A binder at this site has to cover oily helical side chains while satisfying the polar backbone of the loops beside them. The target was an XRE family transcriptional regulator from Empedobacter, and the binder was a nanobody.

Target sequence: MNHIKILYQKSGCKTIKEFSELVDVPKRTIEDYLYKENKLPLHIFIKVCTAIGIDFESWFNEQIKQ

Starting nanobody: QVQLQESGGGLVQAGGSLRLSCAASGRTDSLWYMGWFRQAPGKEREFVAAVGLIEGDTYYADSVKGRFTISRDNAKNTVFLQMNSLKPEDTAVYYCAGLTSPKSNVPSGEYAYWGKGTQVTVSS

The two are predicted to dock like this:
Amino acid sequence: MNHIKILYQKSGCKTIKEFSELVDVPKRTIEDYLYKENKLPLHIFIKVCTAIGIDFESWFNEQIKQ
Amino acid sequence: QVQLQESGGGLVQAGGSLRLSCAASGRTDSLWYMGWFRQAPGKEREFVAAVGLIEGDTYYADSVKGRFTISRDNAKNTVFLQMNSLKPEDTAVYYCAGLTSPKSNVPSGEYAYWGKGTQVTVSS
Repeated sequence: MNHIKILYQKSGCKTIKEFSELVDVPKRTIEDYLYKENKLPLHIFIKVCTAIGIDFESWFNEQIKQ
Repeated sequence: QVQLQESGGGLVQAGGSLRLSCAASGRTDSLWYMGWFRQAPGKEREFVAAVGLIEGDTYYADSVKGRFTISRDNAKNTVFLQMNSLKPEDTAVYYCAGLTSPKSNVPSGEYAYWGKGTQVTVSS
């Protein structure tokens, strides 16, 4: 599972073009992360989270279950 | 999978400086981001700073911008927090945190890892 794929799903956008315009990241860049499953740079992860209203810090708040 | 160990906490006077370190071990190639959180007595844990392990890009909470600098040493899997112009309100336990890729089919927490914390106390 890739962070950018989860963020795309949470955005509610129907197309990558729509998502690209919402988060202000070039379509080709989004496609590279989605297709190649590359690690997402922090500044892009935060930019996308901010644009779609996701709390970036919540991703760190997961705890290891007993 | 990933173990995080903080060091460098202590007692310092207001206006002083302190440098925290966080050493990562285990499957460190799985880490995407590392960062720092802090928790003062009676308060919720709050975000301080993070750094991306691919590009070295950084992100800071507004309360620490211009005073704190996060950095890393890729050769040693170590992340640093340089804290300058310290204030009594910076007093807290500081936790190192690491984030890997989420895995929908595996137990929760496999993608977020925490150190045990290091105490920073800033006296007036």

All structures and binding outcomes here were computational estimates, and none was measured. Numbering runs sequentially along each chain, not by an antibody scheme. Every swap was made on the incumbent, the best nanobody so far.

## Variant 1

D57L and Y59D in CDR2 came with S108A in CDR3. D57 had hydrogen-bonded to target L42 and H43, Y59 had rested on target I46 and F56, and S108 had grazed target E62 and I64. Predicted binding fell sharply. No reliable pose emerged; leucine's inability to replace aspartate's hydrogen bonds may have contributed.

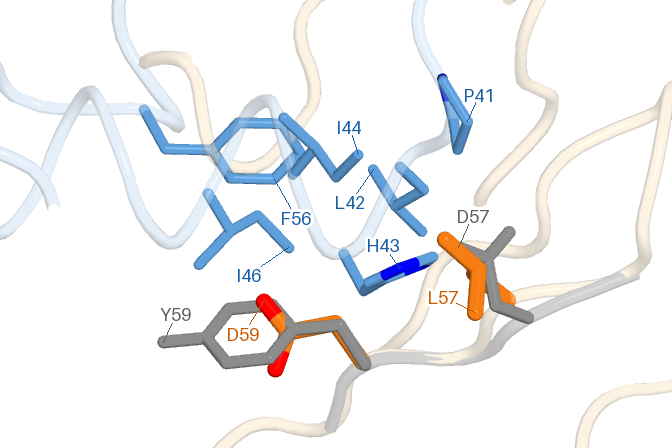
D57L and Y59D overlaid on the earlier pose near target L42, H43 and F56, with old side chains gray, new ones orange and target residues blue. Dashes in these pictures mark polar contacts in a single prediction; the text counts only contacts that most of the models share.

## Variant 2

L99Y and Y111K changed CDR3, where L99 had nestled against target H3, W59 and F60, and Y111 had brushed target W59 and E62. Computed affinity decreased. Y99 met target Q63 and I64 instead, and K111 held no stable contact, suggesting that tyrosine fitted leucine's niche poorly.

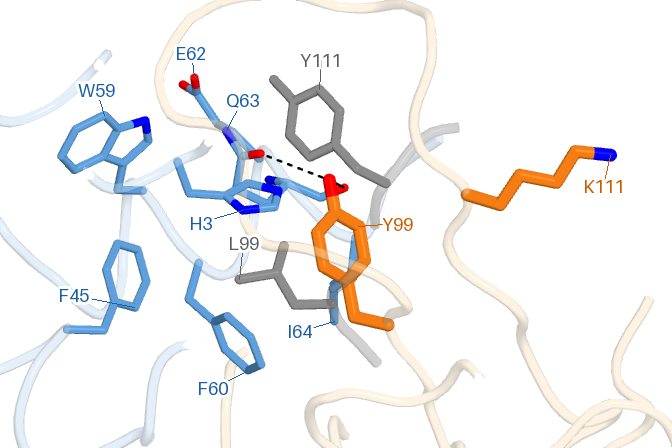
L99Y and Y111K near target H3, W59, F60 and I64.

## Variant 3

D57S, P102F and G109D replaced the hydrogen-bonding aspartate, a proline against target H3 and I6, and a glycine skimming target E62 and I64. They yielded a binder predicted to be roughly equivalent to the incumbent, which stayed. F102 touched target M1 and H3, and D109 nothing steadily. S57 bonded to the backbone of target H43, while binder E55 gained bonds to that of target L42 and H43, perhaps compensating.

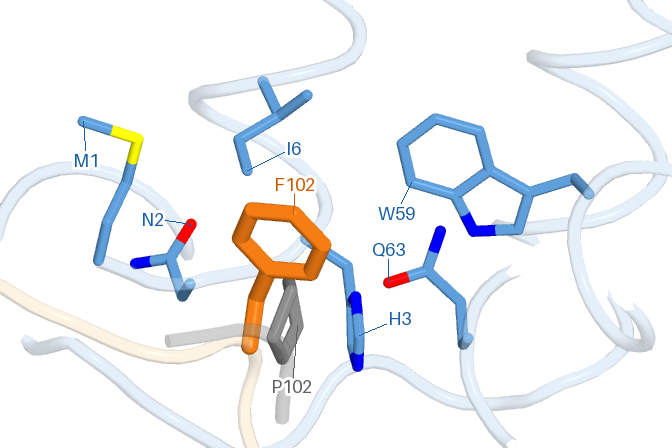
P102F near target M1, H3 and I6.

## Variant 4

W32S, Y59Q and S108Q were combined; W32, in CDR1, had covered target H3, K39 and L40. The variant was modelled to bind far less strongly and could not be placed confidently. Removing two aromatic rings probably sacrificed too much packing.

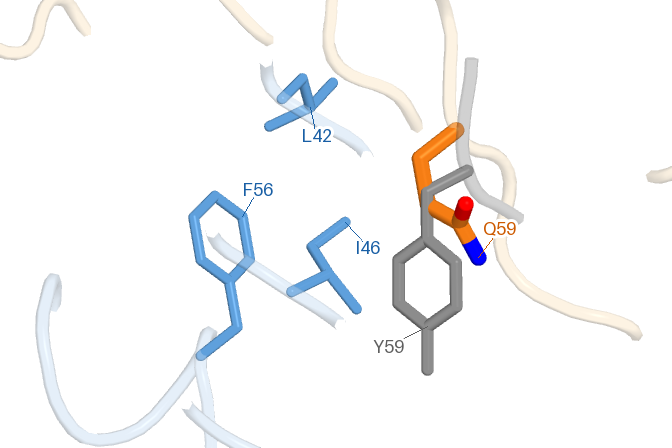
Y59Q near target L42, I46 and F56.

## Variant 5

Y33R in CDR1 accompanied the peripheral swaps S30T and Y113F. Y33 had bonded to the backbone of target L40 and lain against target L42 and F45. Much worse binding was predicted, with no dependable pose. Arginine's charge plausibly sat badly among those oily neighbours.

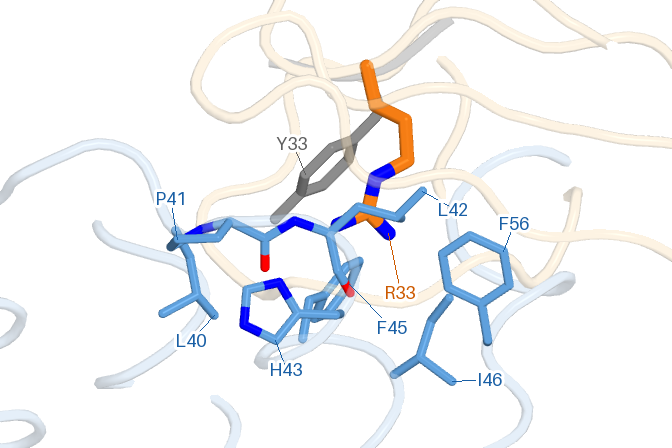
Y33R overlaid on the earlier pose near target L40, L42 and F45.

## Variant 6

Y33W, L99F and Y111D enlarged two packing residues and put an acid near target W59. Modelled binding was reduced. W33 touched target L42 and F60 without tyrosine's hydrogen bond, F99 kept only target F60, and D111 grazed target Q63. Extra bulk apparently could not substitute for fit.

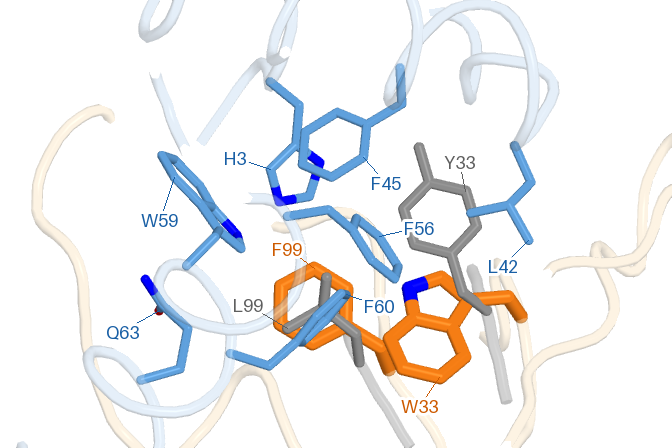
Y33W and L99F near target L42, F45 and F60.

## Variant 7

L31S, L99E and S108D came together. L31's backbone had bonded to target K39, while L99 had adjoined the target's W59 and F60 rings. Predicted affinity dropped steeply, and the pose was uncertain. Burying glutamate's charge against those rings would probably be costly.

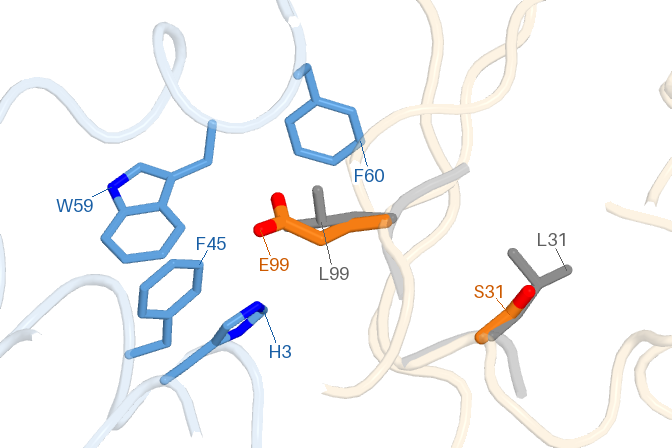
L99E and L31S overlaid on the earlier pose, with target H3, W59 and F60.

## Variant 8

D57N, S104H and A112F altered the aspartate at target H43, a serine brushing target M1, and a CDR3 alanine against target F60. The result was a far looser binder in the predictions, without a trustworthy pose. Phenylalanine may have crowded a space suited to something small.

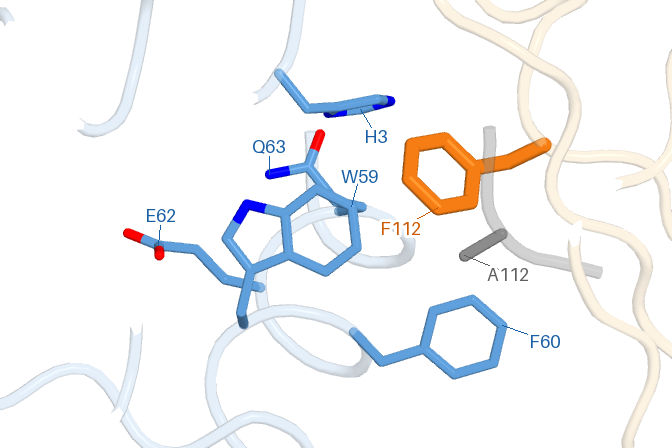
A112F near target W59, F60 and E62.

## Variant 9

L99N and S108D made the leucine beside target W59 polar and a marginal serine acidic. This variant was expected to bind less strongly than the incumbent. Its pose shifted and neither new residue kept steady contact, consistent with position 99 acting as a hydrophobic anchor.

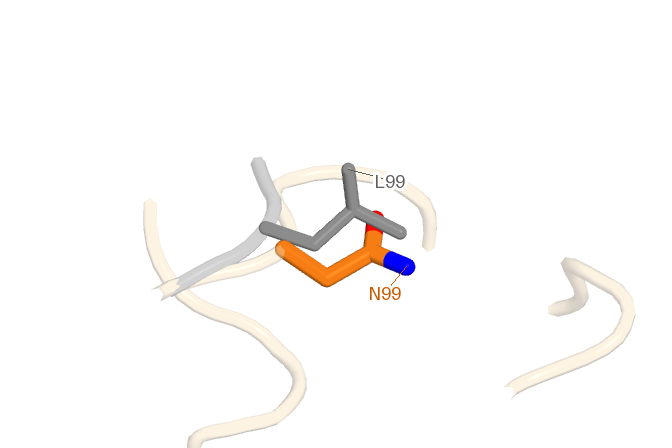
L99N with the old binder overlaid on the new pose and no target residue near enough to draw.

## Variant 10

L31P and Y59E changed the backbone partner of target K39 and the ring on target I46 and F56. Following these swaps, predicted binding was worse, with no clear placement. Proline might have distorted CDR1, or glutamate might have suited the oily patch poorly.

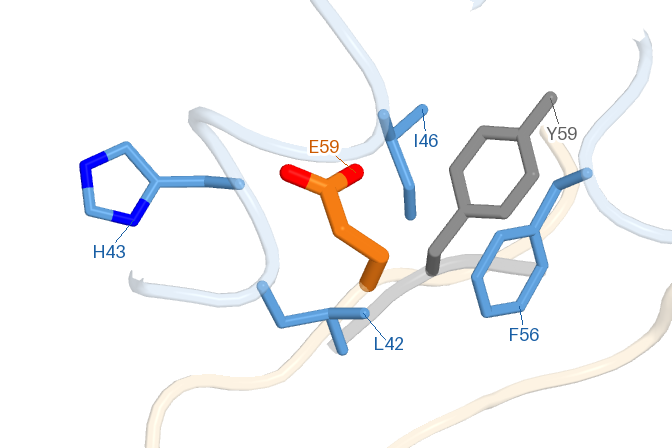
Y59E near target L42, I46 and F56.

## Variant 11

Y59R replaced that same ring, and Y111W enlarged a CDR3 residue that had only skimmed target W59 and E62. Computed binding improved, and this became the incumbent.

W111 lay against target H3, I6 and W59 and bonded to the backbone of that tryptophan, whereas R59 retained only target I46. The indole's broad face and NH donor probably helped, although neither swap was tested alone.

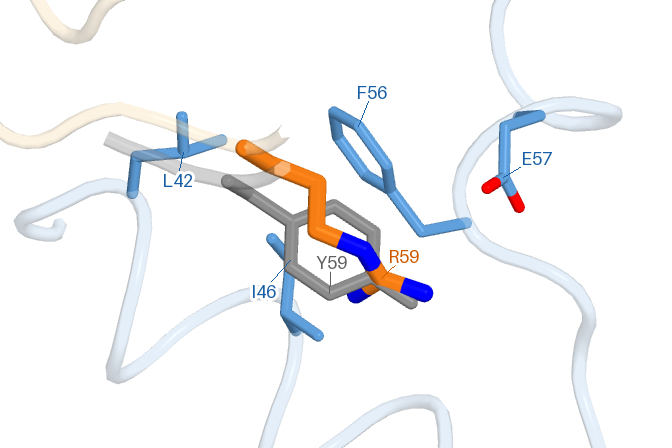
Y59R near target I46, F56 and E57.

## Variant 12

G52S and A97S enlarged a CDR2 glycine just reaching target L42 and a CDR3 alanine against target F60. Modelled affinity decreased greatly, leaving no reliable pose. Either spot may have lacked room or a bonding partner for a hydroxyl.

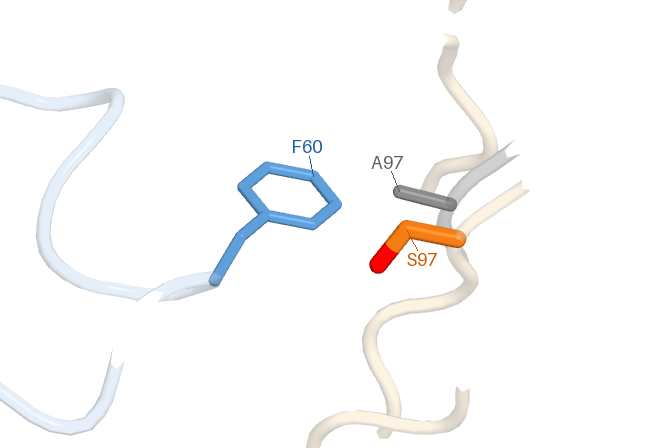
A97S beside target F60.

## Variant 13

Y33H shrank the ring that by now touched target L42, F45 and F56, and T100I changed a residue whose backbone bonded to target H3. They yielded a much weaker predicted binder of uncertain pose. Histidine was perhaps too short to reproduce tyrosine's bond to target L40.

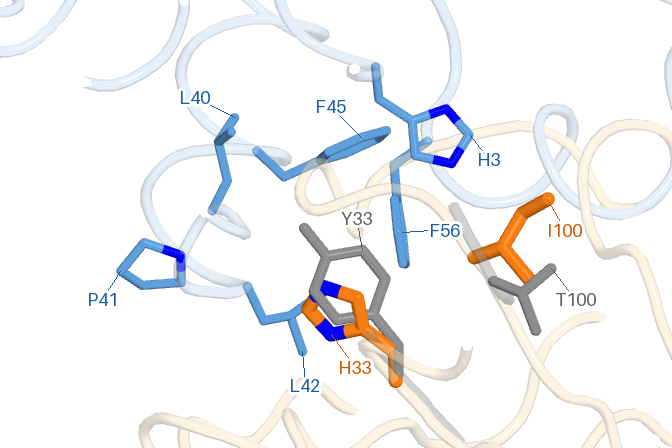
Y33H and T100I overlaid on the earlier pose near target H3, L40 and F45.

## Variant 14

Y33D removed that ring, and S108G trimmed a serine now grazing target K65. The variant was computed to bind far less strongly, with no convincing pose. A short, charged aspartate probably supplied neither tyrosine's reach nor its nonpolar surface.

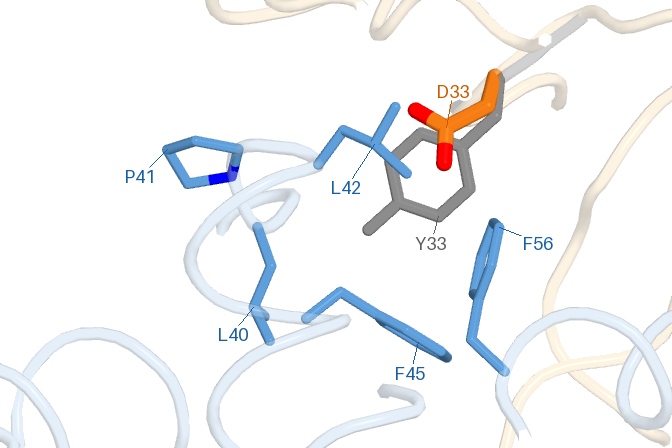
Y33D overlaid on the earlier pose near target L40, L42 and F45.

## Variant 15

L99I, P102I and A112S all lay in CDR3. L99 had touched target H3, W59 and F60; P102, target M1, N2, H3 and I6; and A112, target F60. The target was predicted to be bound better, so all three were carried forward.

I99 preserved leucine's partners, and I102 kept target N2 and H3. S112 stayed against target F60 and gained a hydrogen bond to its backbone. Adding a bond with little bulk plausibly helped, though the contributions were not separated.

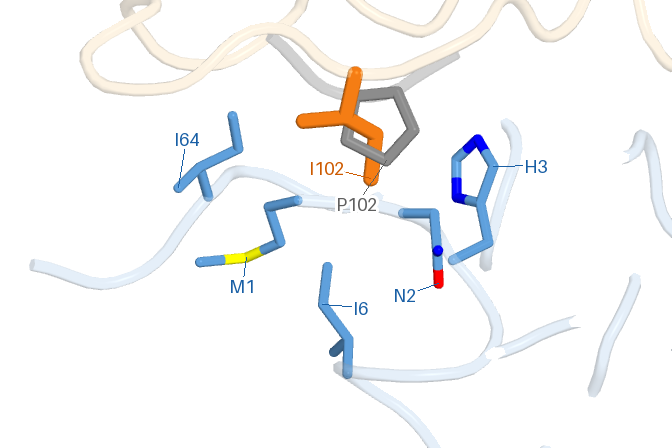
P102I near target N2, H3 and I6.

## Variant 16

S30I, D57S and I102F changed a serine brushing target K39, the aspartate bonded to target L42 and H43, and the isoleucine on target N2 and H3. Predicted binding was greatly reduced, and no pose was dependable. S57 and F102 had been tolerated in variant 3, so S30I or the different surrounding sequence may have mattered.

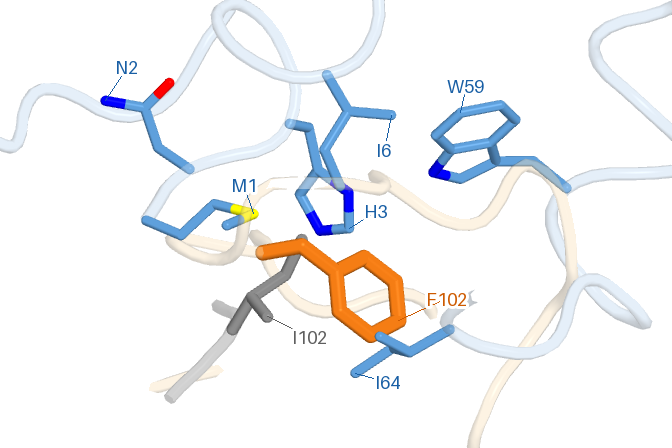
I102F overlaid on the earlier pose near target N2, H3 and I6.

## Variant 17

I99M replaced the isoleucine against target H3, W59 and F60, and V106M a CDR3 residue without stable contact. Computed affinity fell far below the incumbent's. M99 traded target W59 for F45, while M106 stayed unengaged. Binder R45, I102 and W111 lost contact with target N61, N2 and I6, respectively, suggesting that a longer, flexible chain at 99 unsettled the fit.

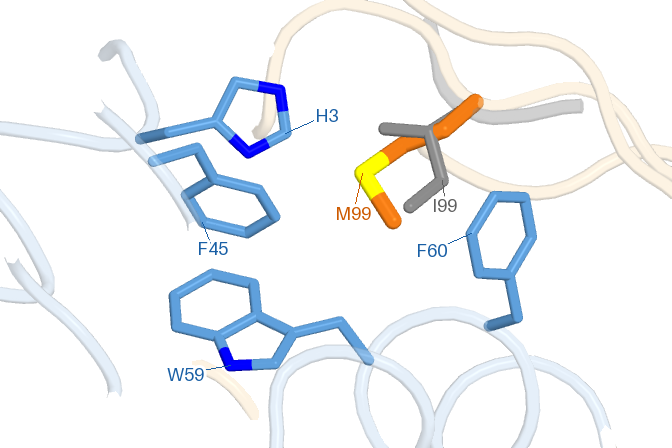
I99M near target H3, F45, W59 and F60.

## Variant 18

T100N and I102H changed two neighbours of target H3, and S108P a serine skimming target I64. Together they gave a far looser binder in the modelling. With no reliable contacts to explain this, a reshaped CDR3 was only one possibility.

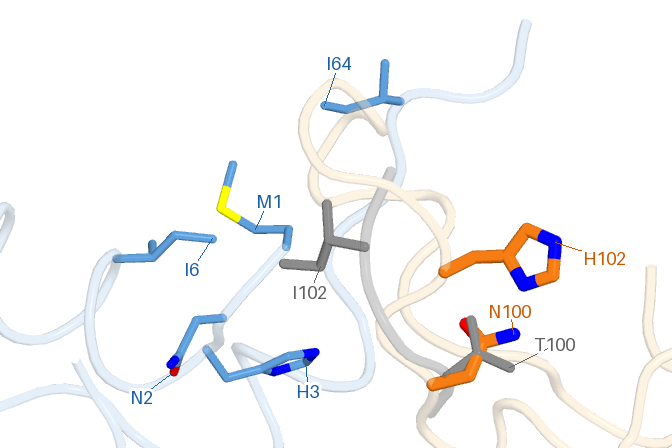
I102H and T100N near target N2, H3 and I6.

## Variant 19

S30D, I54L and E110Q spanned all three CDRs. S30 had grazed target K39, I54 had rested on target K39 and L40, and E110 had lacked a steady partner. The variant was predicted to bind more strongly and became the incumbent.

L54 met target K39 and P41, Q110 brushed target Q63, and binder I102 gained target I64. D30 made no lasting contact. These modest shifts did not clearly explain the gain.

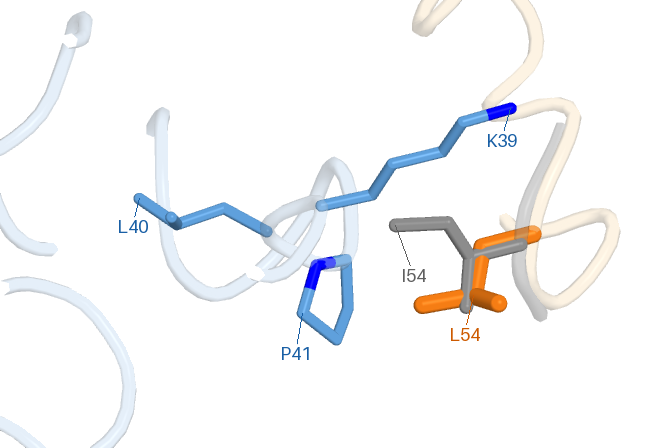
I54L near target K39, L40 and P41.

## The resulting design

Variant 19 was the overall best, with far better predicted binding than the start and a confidently modelled interface. It carried S30D, I54L, Y59R, L99I, P102I, E110Q, Y111W and A112S.

Final nanobody: QVQLQESGGGLVQAGGSLRLSCAASGRTDDLWYMGWFRQAPGKEREFVAAVGLLEGDTRYADSVKGRFTISRDNAKNTVFLQMNSLKPEDTAVYYCAGITSIKSNVPSGQWSYWGKGTQVTVSS

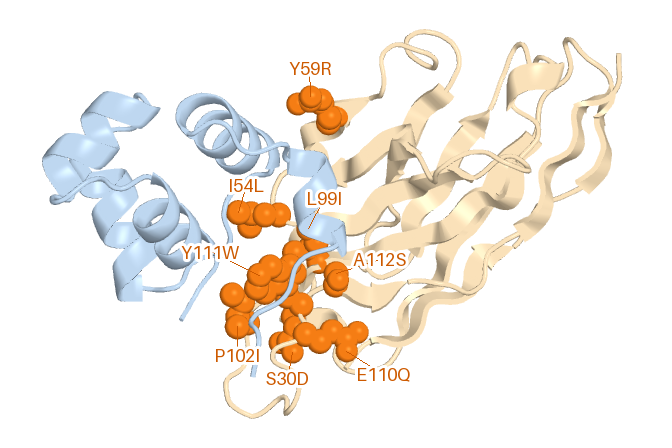
The final complex, with the target pale blue, the binder pale orange and side chains changed from the start as orange spheres.

The predictions favored a closely fitted cover over target H3, W59 and F60: a branched aliphatic residue at binder position 99, tryptophan at 111, alanine at 97 and a small residue such as serine at 112, supported by I102 and framework F37 and W114. Along target K39 to H43, they favored packing combined with hydrogen bonds, supplied by binder W32, Y33, L54 and D57.

Because swaps came in groups, the warnings are inferences. The predictions disfavored replacing binder Y33, placing acids or glutamine at 59, adding a large ring at 112, and putting polar, aromatic or methionine side chains at 99. They favored side chains that matched the shape of the oily surface while also bonding to the target's backbone.